# Designing a nanobody against an HPt domain

The target was an HPt domain-containing protein from the Bacteroidota/Chlorobiota group.

Target sequence: MKIPDDPFVQELLPEFIDTWMDDLQNNMPKYLESKNSTELYRLAHTLKGSCLQFGLDEIAAKGIELMEYAKNEEWSKANEIANSLLGLFKNAKDFLIEKGLYEIE

Starting nanobody, numbered sequentially like the target: EVQLQASGGGLVQAGGSLRLSCAASGRPVSDYTMAWFRQAPGKEREFVTAITRLYGRISYTDSVKGRFTISRDNAKNTVYLEMNSLKPEDTAVYYCATLRYPPPGGLDDPDYYEYWGQGTQVTVSS

Structure prediction before any mutation:
Amino acid sequence: MKIPDDPFVQELLPEFIDTWMDDLQNNMPKYLESKNSTELYRLAHTLKGSCLQFGLDEIAAKGIELMEYAKNEEWSKANEIANSLLGLFKNAKDFLIEKGLYEIE
Amino acid sequence: EVQLQASGGGLVQAGGSLRLSCAASGRPVSDYTMAWFRQAPGKEREFVTAITRLYGRISYTDSVKGRFTISRDNAKNTVYLEMNSLKPEDTAVYYCATLRYPPPGGLDDPDYYEYWGQGTQVTVSS
Repeated sequence: MKIPDDPFVQELLPEFIDTWMDDLQNNMPKYLESKNSTELYRLAHTLKGSCLQFGLDEIAAKGIELMEYAKNEEWSKANEIANSLLGLFKNAKDFLIEKGLYEIE
Repeated sequence: EVQLQASGGGLVQAGGSLRLSCAASGRPVSDYTMAWFRQAPGKEREFVTAITRLYGRISYTDSVKGRFTISRDNAKNTVYLEMNSLKPEDTAVYYCATLRYPPPGGLDDPDYYEYWGQGTQVTVSS
């Protein structure tokens, strides 16, 4: 995992990660269950863009894959990506905790 | 998606107080970082305060620190701005706005905010 060097980006990264983990647990499953391709595509596009801004390139790449699966309604593949995303954010969180860069108030 | 209605503005004497409300519908306020911006005549929209979605972290622009308080009431789906010790310089249209994920540039850039309420006018006479 590559952490951005900018201190202002690092300061916001913990809440960014936790906010995505909350949505992955509470909102993304609803779109998958309802097969809402439009909302899933929109969420995946946001995942890609926001993760690129923070330098989370591996997660952004999964966002790109999820956009394609949502667009093409490939629900089995979409579910596989969605199941892996929470683990990827947990890995990012664990890495930041190990580096002493994770701040919770 | 989410719709925001700002209210509670008015005319008040310097030193007075107002409470602004930002009522949300369509989505819960707990899904968003909530912010207040203001725009005085002939000026650009400026950041006043925000409360972050998950951590509840609060920030204020320097000119309002100690005088303004942001709060969130999830049960009423409403965000408040308590404005005390008002000054003529606080005269502006006040807007509430939302964003979902904290951006790397911070909370004070209006271009990051996705949904905006209609403004409510605050006028502080000297």

Nothing was measured in the lab; every structure and every effect on binding was a computational prediction.

## R to Y at position 27, P to T at position 104

These replacements made the nanobody bind no differently in the prediction. Position 27, in CDR1, had no consistent target contact with either residue. In CDR3, T104 kept the proline's contacts with target V9, Q53 and F54 and added a hydrogen bond to Q53, while binder Y101 lost contact with target F16. The starting design remained the running best.

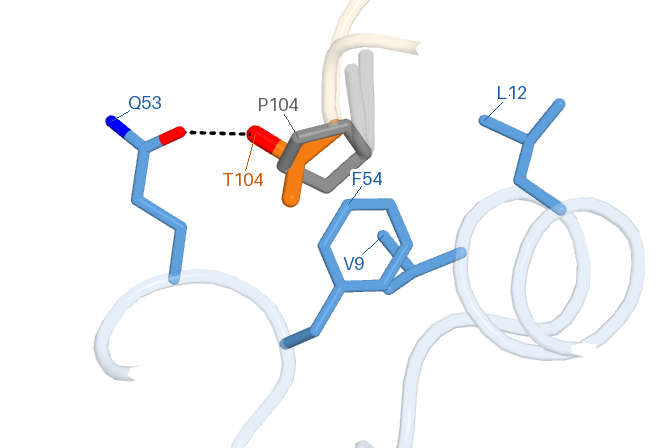
P to T at position 104 near target V9, Q53 and F54, with the old side chain gray, the new one orange and target residues blue. Each close-up shows one of several predicted models, with close polar atoms joined by dashes; the description keeps to bonds found in a majority of the models.

## G to Y at position 105

This mutant was predicted to bind about as well as the running best. The CDR3 glycine had made no regular contact, whereas tyrosine lay against target D6 and V9 and hydrogen-bonded to D6. The added contacts brought no evident benefit, and glycine stayed.

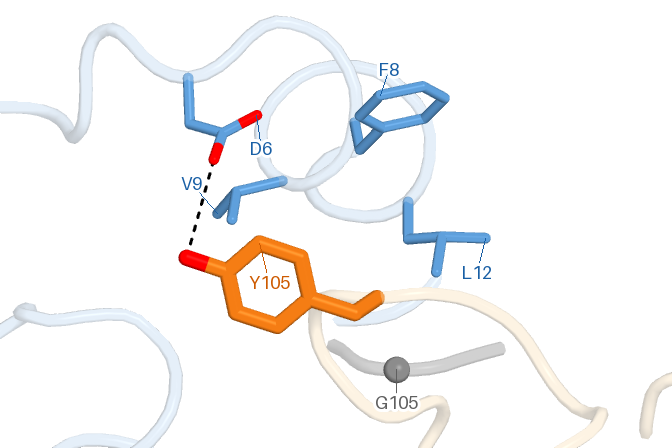
G to Y at position 105, with target D6, F8, V9 and L12.

## P to L at position 102, D to E at position 108

The mutant gained predicted affinity and became the running best. In CDR3, P102 had touched target E15 and F16, while L102 touched only E15; neither residue at 108 engaged the target consistently. Binder R100 gained a hydrogen bond to target Y31, and binder Y101 lost target F16. Removing a proline may have let the loop settle differently, but the contacts offered no clear explanation, and neither replacement was tested alone.

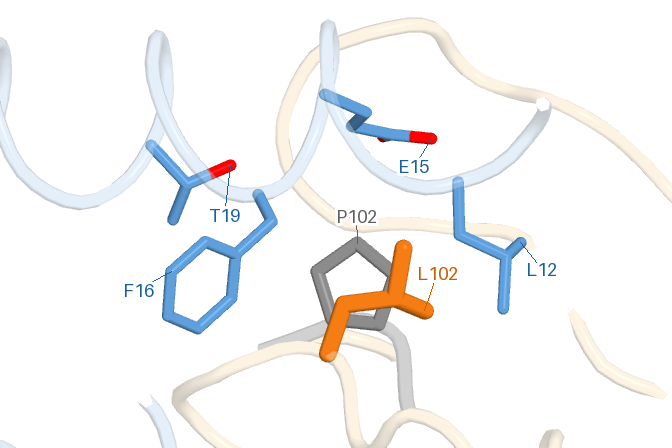
P to L at position 102, with target L12, E15, F16 and T19.

## Y to I at position 55

This replacement was a large predicted loss for binding. Y55, in CDR2, had rested against target P14, E15, D18 and I104, with hydrogen bonds to D18 and the P14 backbone, and one from its own backbone to E15. With isoleucine, the complex could not be modelled reliably. A short, branched side chain probably could not replace the broad ring and its polar tip.

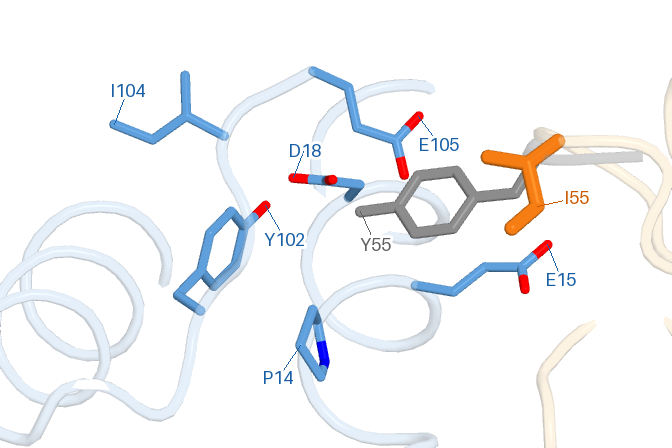
Y to I at position 55, with target P14, E15, D18 and I104.

## R to Y at position 53, Y to K at position 55

Together these CDR2 replacements made predicted binding far worse, leaving no trustworthy arrangement of the complex. R53 had touched target T19 and formed salt bridges with D22 and D23, which need a charge that tyrosine lacks. Lysine at 55 offered a positive charge near these acids but no ring. Either change could have been responsible.

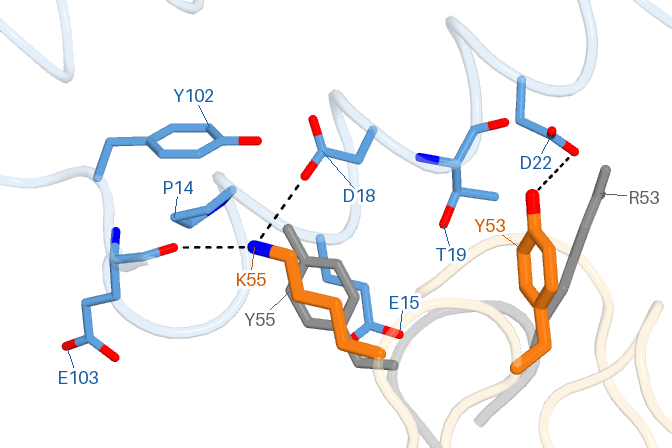
Y to K at position 55 and R to Y at position 53, with target P14, E15, D18, T19 and D22.

## Y to V at position 101

The mutant was a weaker predicted binder than the running best. Y101, in CDR3, had contacted target T19, W20, D23 and T46 and hydrogen-bonded to D23. Valine kept W20 and T46 and picked up F16, but lost T19 and D23. Binder R57 gained a salt bridge to target E15, yet the site appeared to prefer tyrosine's reach and hydroxyl.

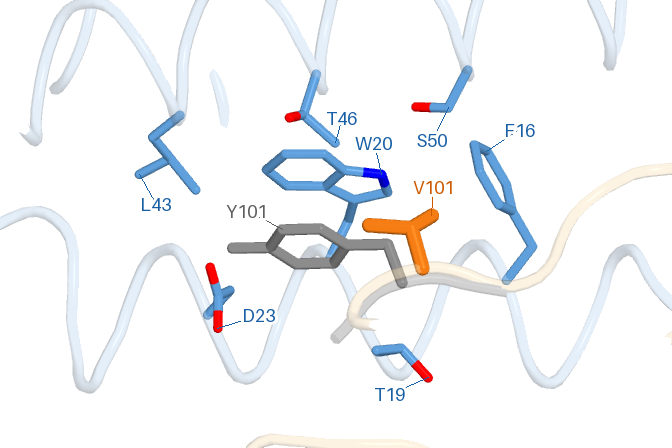
Y to V at position 101, with target F16, T19, W20, D23 and T46.

## Y to F at position 55, R to D at position 57

This mutant lost much of its predicted affinity, and its placement on the target was uncertain. Phenylalanine kept the ring at 55 but lacked the hydrogen-bonding hydroxyl. R57, also in CDR2, had only grazed target E11 and E15, but aspartate would have brought a like charge near both. The two effects could not be separated.

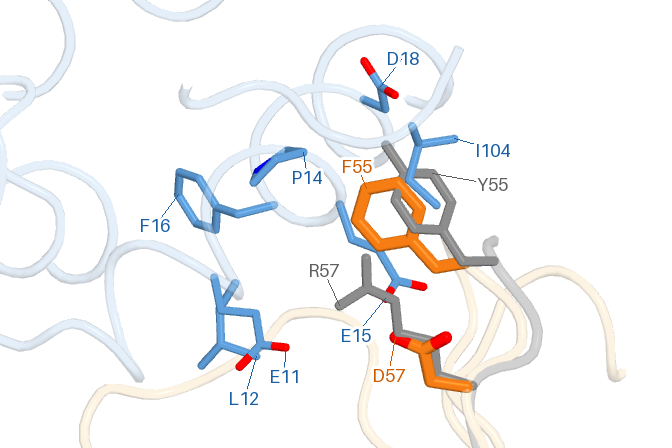
Y to F at position 55 and R to D at position 57, laid onto the earlier design's pose, with target E11, P14, E15 and D18.

## Y to F at position 55, Y to D at position 101

The pair was a severe loss for predicted binding, with no dependable model of the complex. Both tyrosines had hydrogen-bonded to target aspartates, Y55 to D18 and Y101 to D23. Aspartate at 101 also removed a ring from beside target W20 and might have repelled D23, so the hydroxyl at 55 could not be singled out.

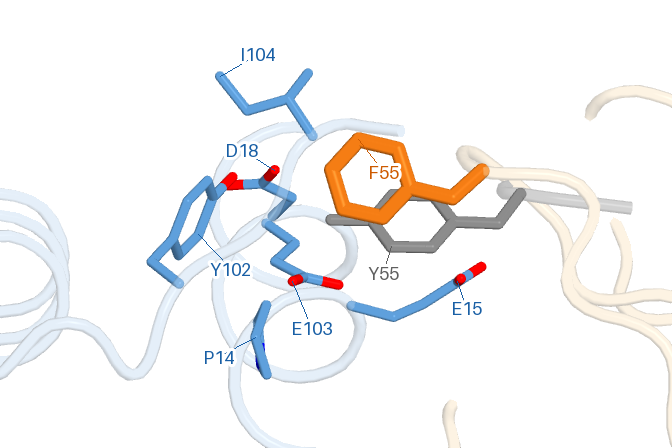
Y to F at position 55, with target P14, E15, D18 and I104.

## Y to V at position 55

Valine made the nanobody bind far worse in the prediction, and no convincing complex emerged. Like isoleucine, it was presumably too short to span target P14, E15, D18 and I104, and its side chain could form no hydrogen bonds.

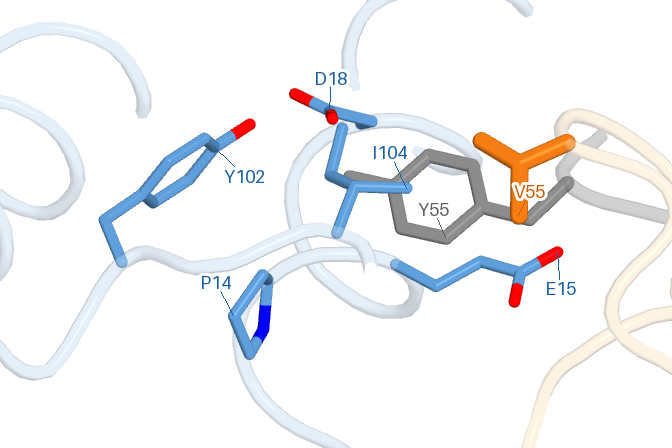
Y to V at position 55, with target P14, E15, D18 and I104.

## Y to V at position 101, P to L at position 104

This mutant was modelled as a weaker binder than the running best. V101 touched target W20, D23, L43 and T46 without the hydrogen bond to D23. L104 left the proline's partners V9 and Q53, kept F54, and reached L12, L13 and F16, with a backbone hydrogen bond to S50. Binder R53 lost target T19 and its salt bridge to D23. Since valine alone had already hurt, leucine's own effect remained unclear.

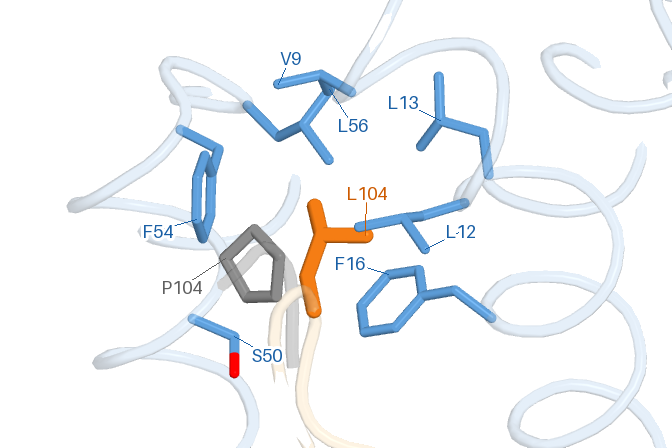
P to L at position 104, with target L12, L13, F16, S50 and F54.

## Y to E at position 55

The glutamate mutant lost predicted affinity sharply and could not be placed with confidence. It gave up the ring that had covered target P14 and would have set a negative charge beside E15 and D18. Uncharged replacements had fared as badly, so repulsion was probably only part of the cause.

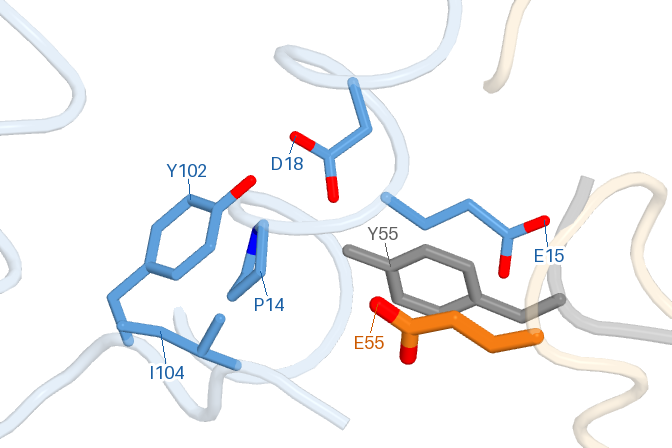
Y to E at position 55, with target P14, E15, D18 and I104.

## Y to A at position 55, E to D at position 114

These replacements were a large computed loss for binding, again without a reliable complex. Alanine removed nearly all of the side chain that had met target P14, E15, D18 and I104. Binder E114, in CDR3, had made no regular contact, so position 55 was the likelier cause.

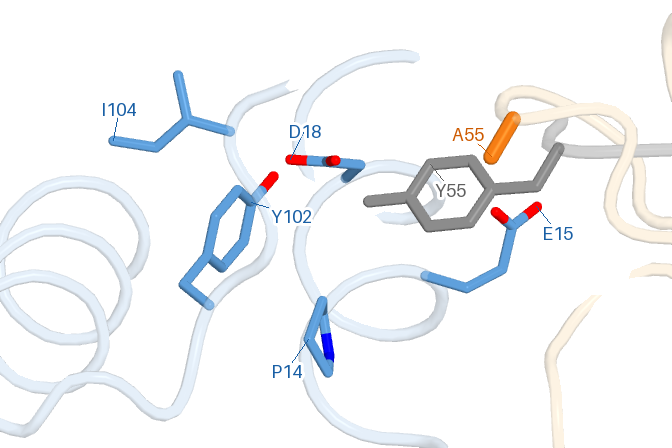
Y to A at position 55, with target P14, E15, D18 and I104.

## P to G at position 103, P to F at position 104

This CDR3 pair improved predicted binding and became the running best. Position 103 only brushed the target before and after. F104 gave up the proline's contact with target V9, kept Q53 and F54, reached K2, I3 and P4, and made a backbone hydrogen bond to Q53. The larger ring plausibly covered more of this partly hydrophobic patch, with glycine perhaps freeing the loop, though neither was tested alone.

Elsewhere, binder R27 gained a salt bridge to target E39, and binder L107 met target L12. Binder R53 lost its salt bridge to target D22 but gained a backbone hydrogen bond to E15. The hydrogen bonds from binder Y55 to target P14 and from binder R100 to target Y31 disappeared.

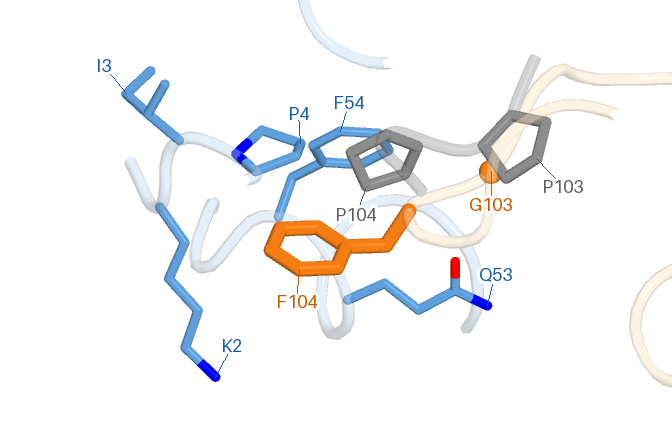
P to F at position 104 and P to G at position 103, with the old binder laid onto the new pose, beside target K2, I3, P4, Q53 and F54.

## Y to N at position 55, Y to V at position 101

The mutant was predicted to be a far weaker binder than the new running best, with no credible bound structure. Asparagine could hydrogen-bond but lacked the ring that had lain along target P14, E15 and D18, while valine could not supply the hydrogen bond to target D23. Both probably contributed.

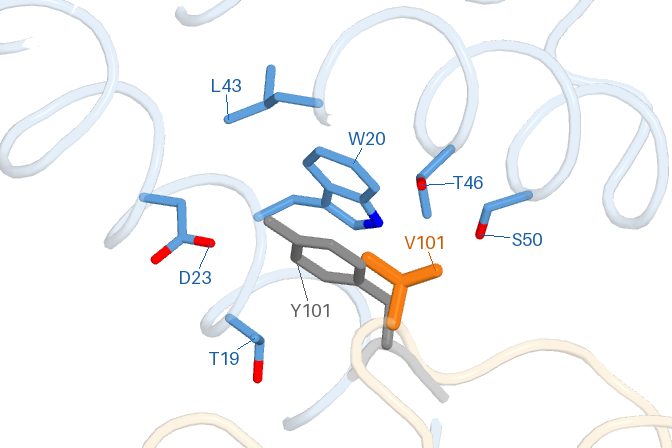
Y to V at position 101, laid onto the earlier design's pose, with target T19, W20, D23 and T46.

## R to H at position 27, L to W at position 102

This mutant suffered a large drop in predicted affinity. R27 had paired with target E39, despite lying near the like-charged R42; histidine made no consistent contact. W102 kept the leucine's contacts with target E15 and F16 but exchanged L12 for F54, and binder F104 lost target K2 and I3. The bulky indole may have displaced the loop, though the lost salt bridge could also have mattered.

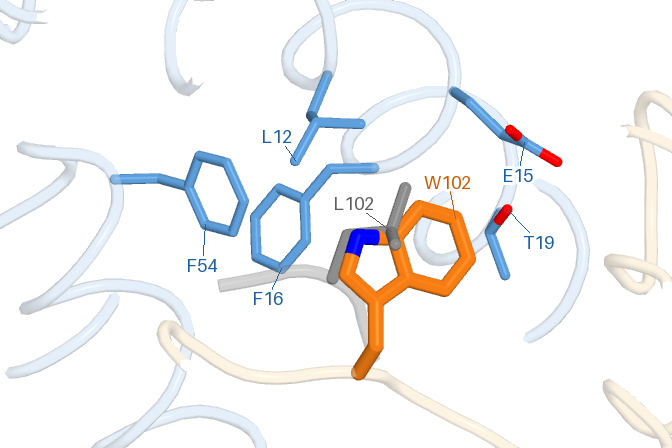
L to W at position 102, with target L12, E15, F16 and F54.

## T to I at position 33

This replacement was a predicted gain for binding and was carried into the running best. In CDR1, threonine had made no regular contact, and isoleucine only grazed target E15. Binder R53 regained its salt bridge to target D22, and binder R57 paired with target E11 and touched L12, while binder L54 and L102 no longer rested against E15. The benefit was probably indirect, through adjustment of neighbouring loops.

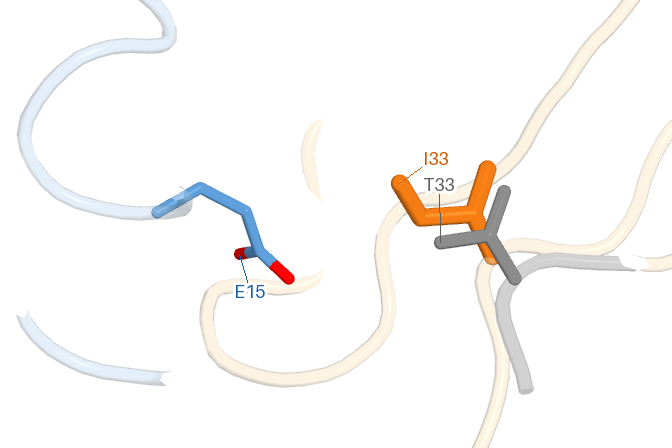
T to I at position 33, with target E15.

## Y to V at position 101

On this background, valine made predicted binding far worse. It still touched target W20 and D23 but lost T19, T46 and the hydrogen bond to D23. Binder R57 lost its salt bridge to target E11, and binder F104 lost target K2 and I3. These wider losses suggested that the tyrosine also helped seat the rest of the interface.

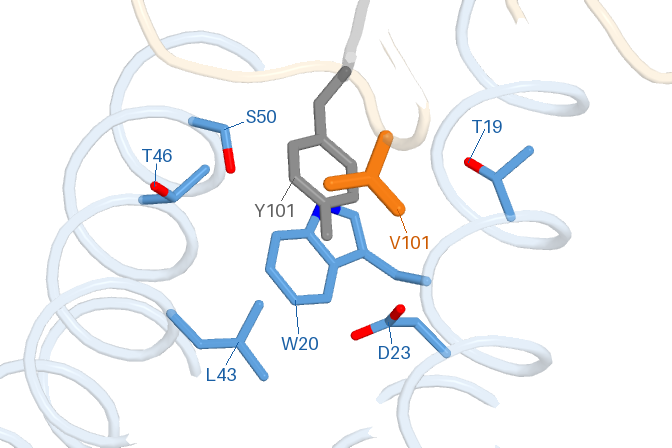
Y to V at position 101, with target T19, W20, D23 and T46.

## What the predictions favored

The best design overall carried T to I at position 33, P to L at 102, P to G at 103, P to F at 104 and D to E at 108. It was predicted to bind far better than the start, with a confidently modelled interface.

Final sequence: EVQLQASGGGLVQAGGSLRLSCAASGRPVSDYIMAWFRQAPGKEREFVTAITRLYGRISYTDSVKGRFTISRDNAKNTVYLEMNSLKPEDTAVYYCATLRYLGFGGLEDPDYYEYWGQGTQVTVSS

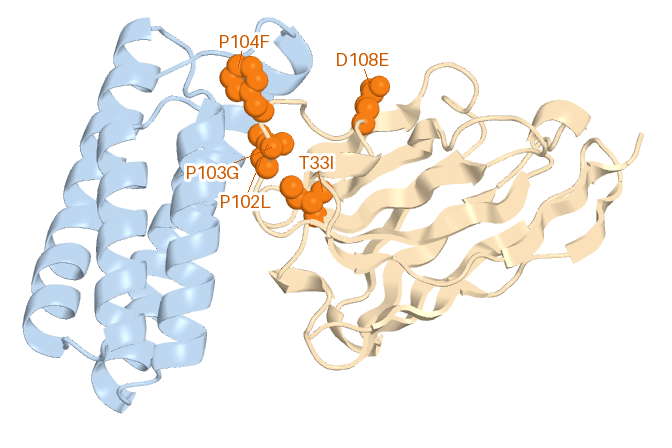
The final complex, with the target pale blue, the binder pale orange and side chains that differ from the start as orange spheres.

The predictions favored two binder tyrosines, each combining a ring with a hydrogen bond to an aspartate: Y55 at target P14, E15 and D18, and Y101 at target T19, W20, D23 and T46. Around them, binder T52 and the CDR2 backbone hydrogen-bonded to target E15. Binder arginines matched the acidic surface, R53 with D22 and D23, R57 with E11, and R100 with D23, although none was tested alone.

In CDR3, the favored combination put leucine at 102 against target L12 and F16, glycine at 103, and phenylalanine at 104 between the target's N-terminus and F54. Isoleucine at 33 helped with little direct contact. The predictions argued against replacing either tyrosine and, less firmly because other replacements came with them, against acids at 57 or 101 and tryptophan at 102.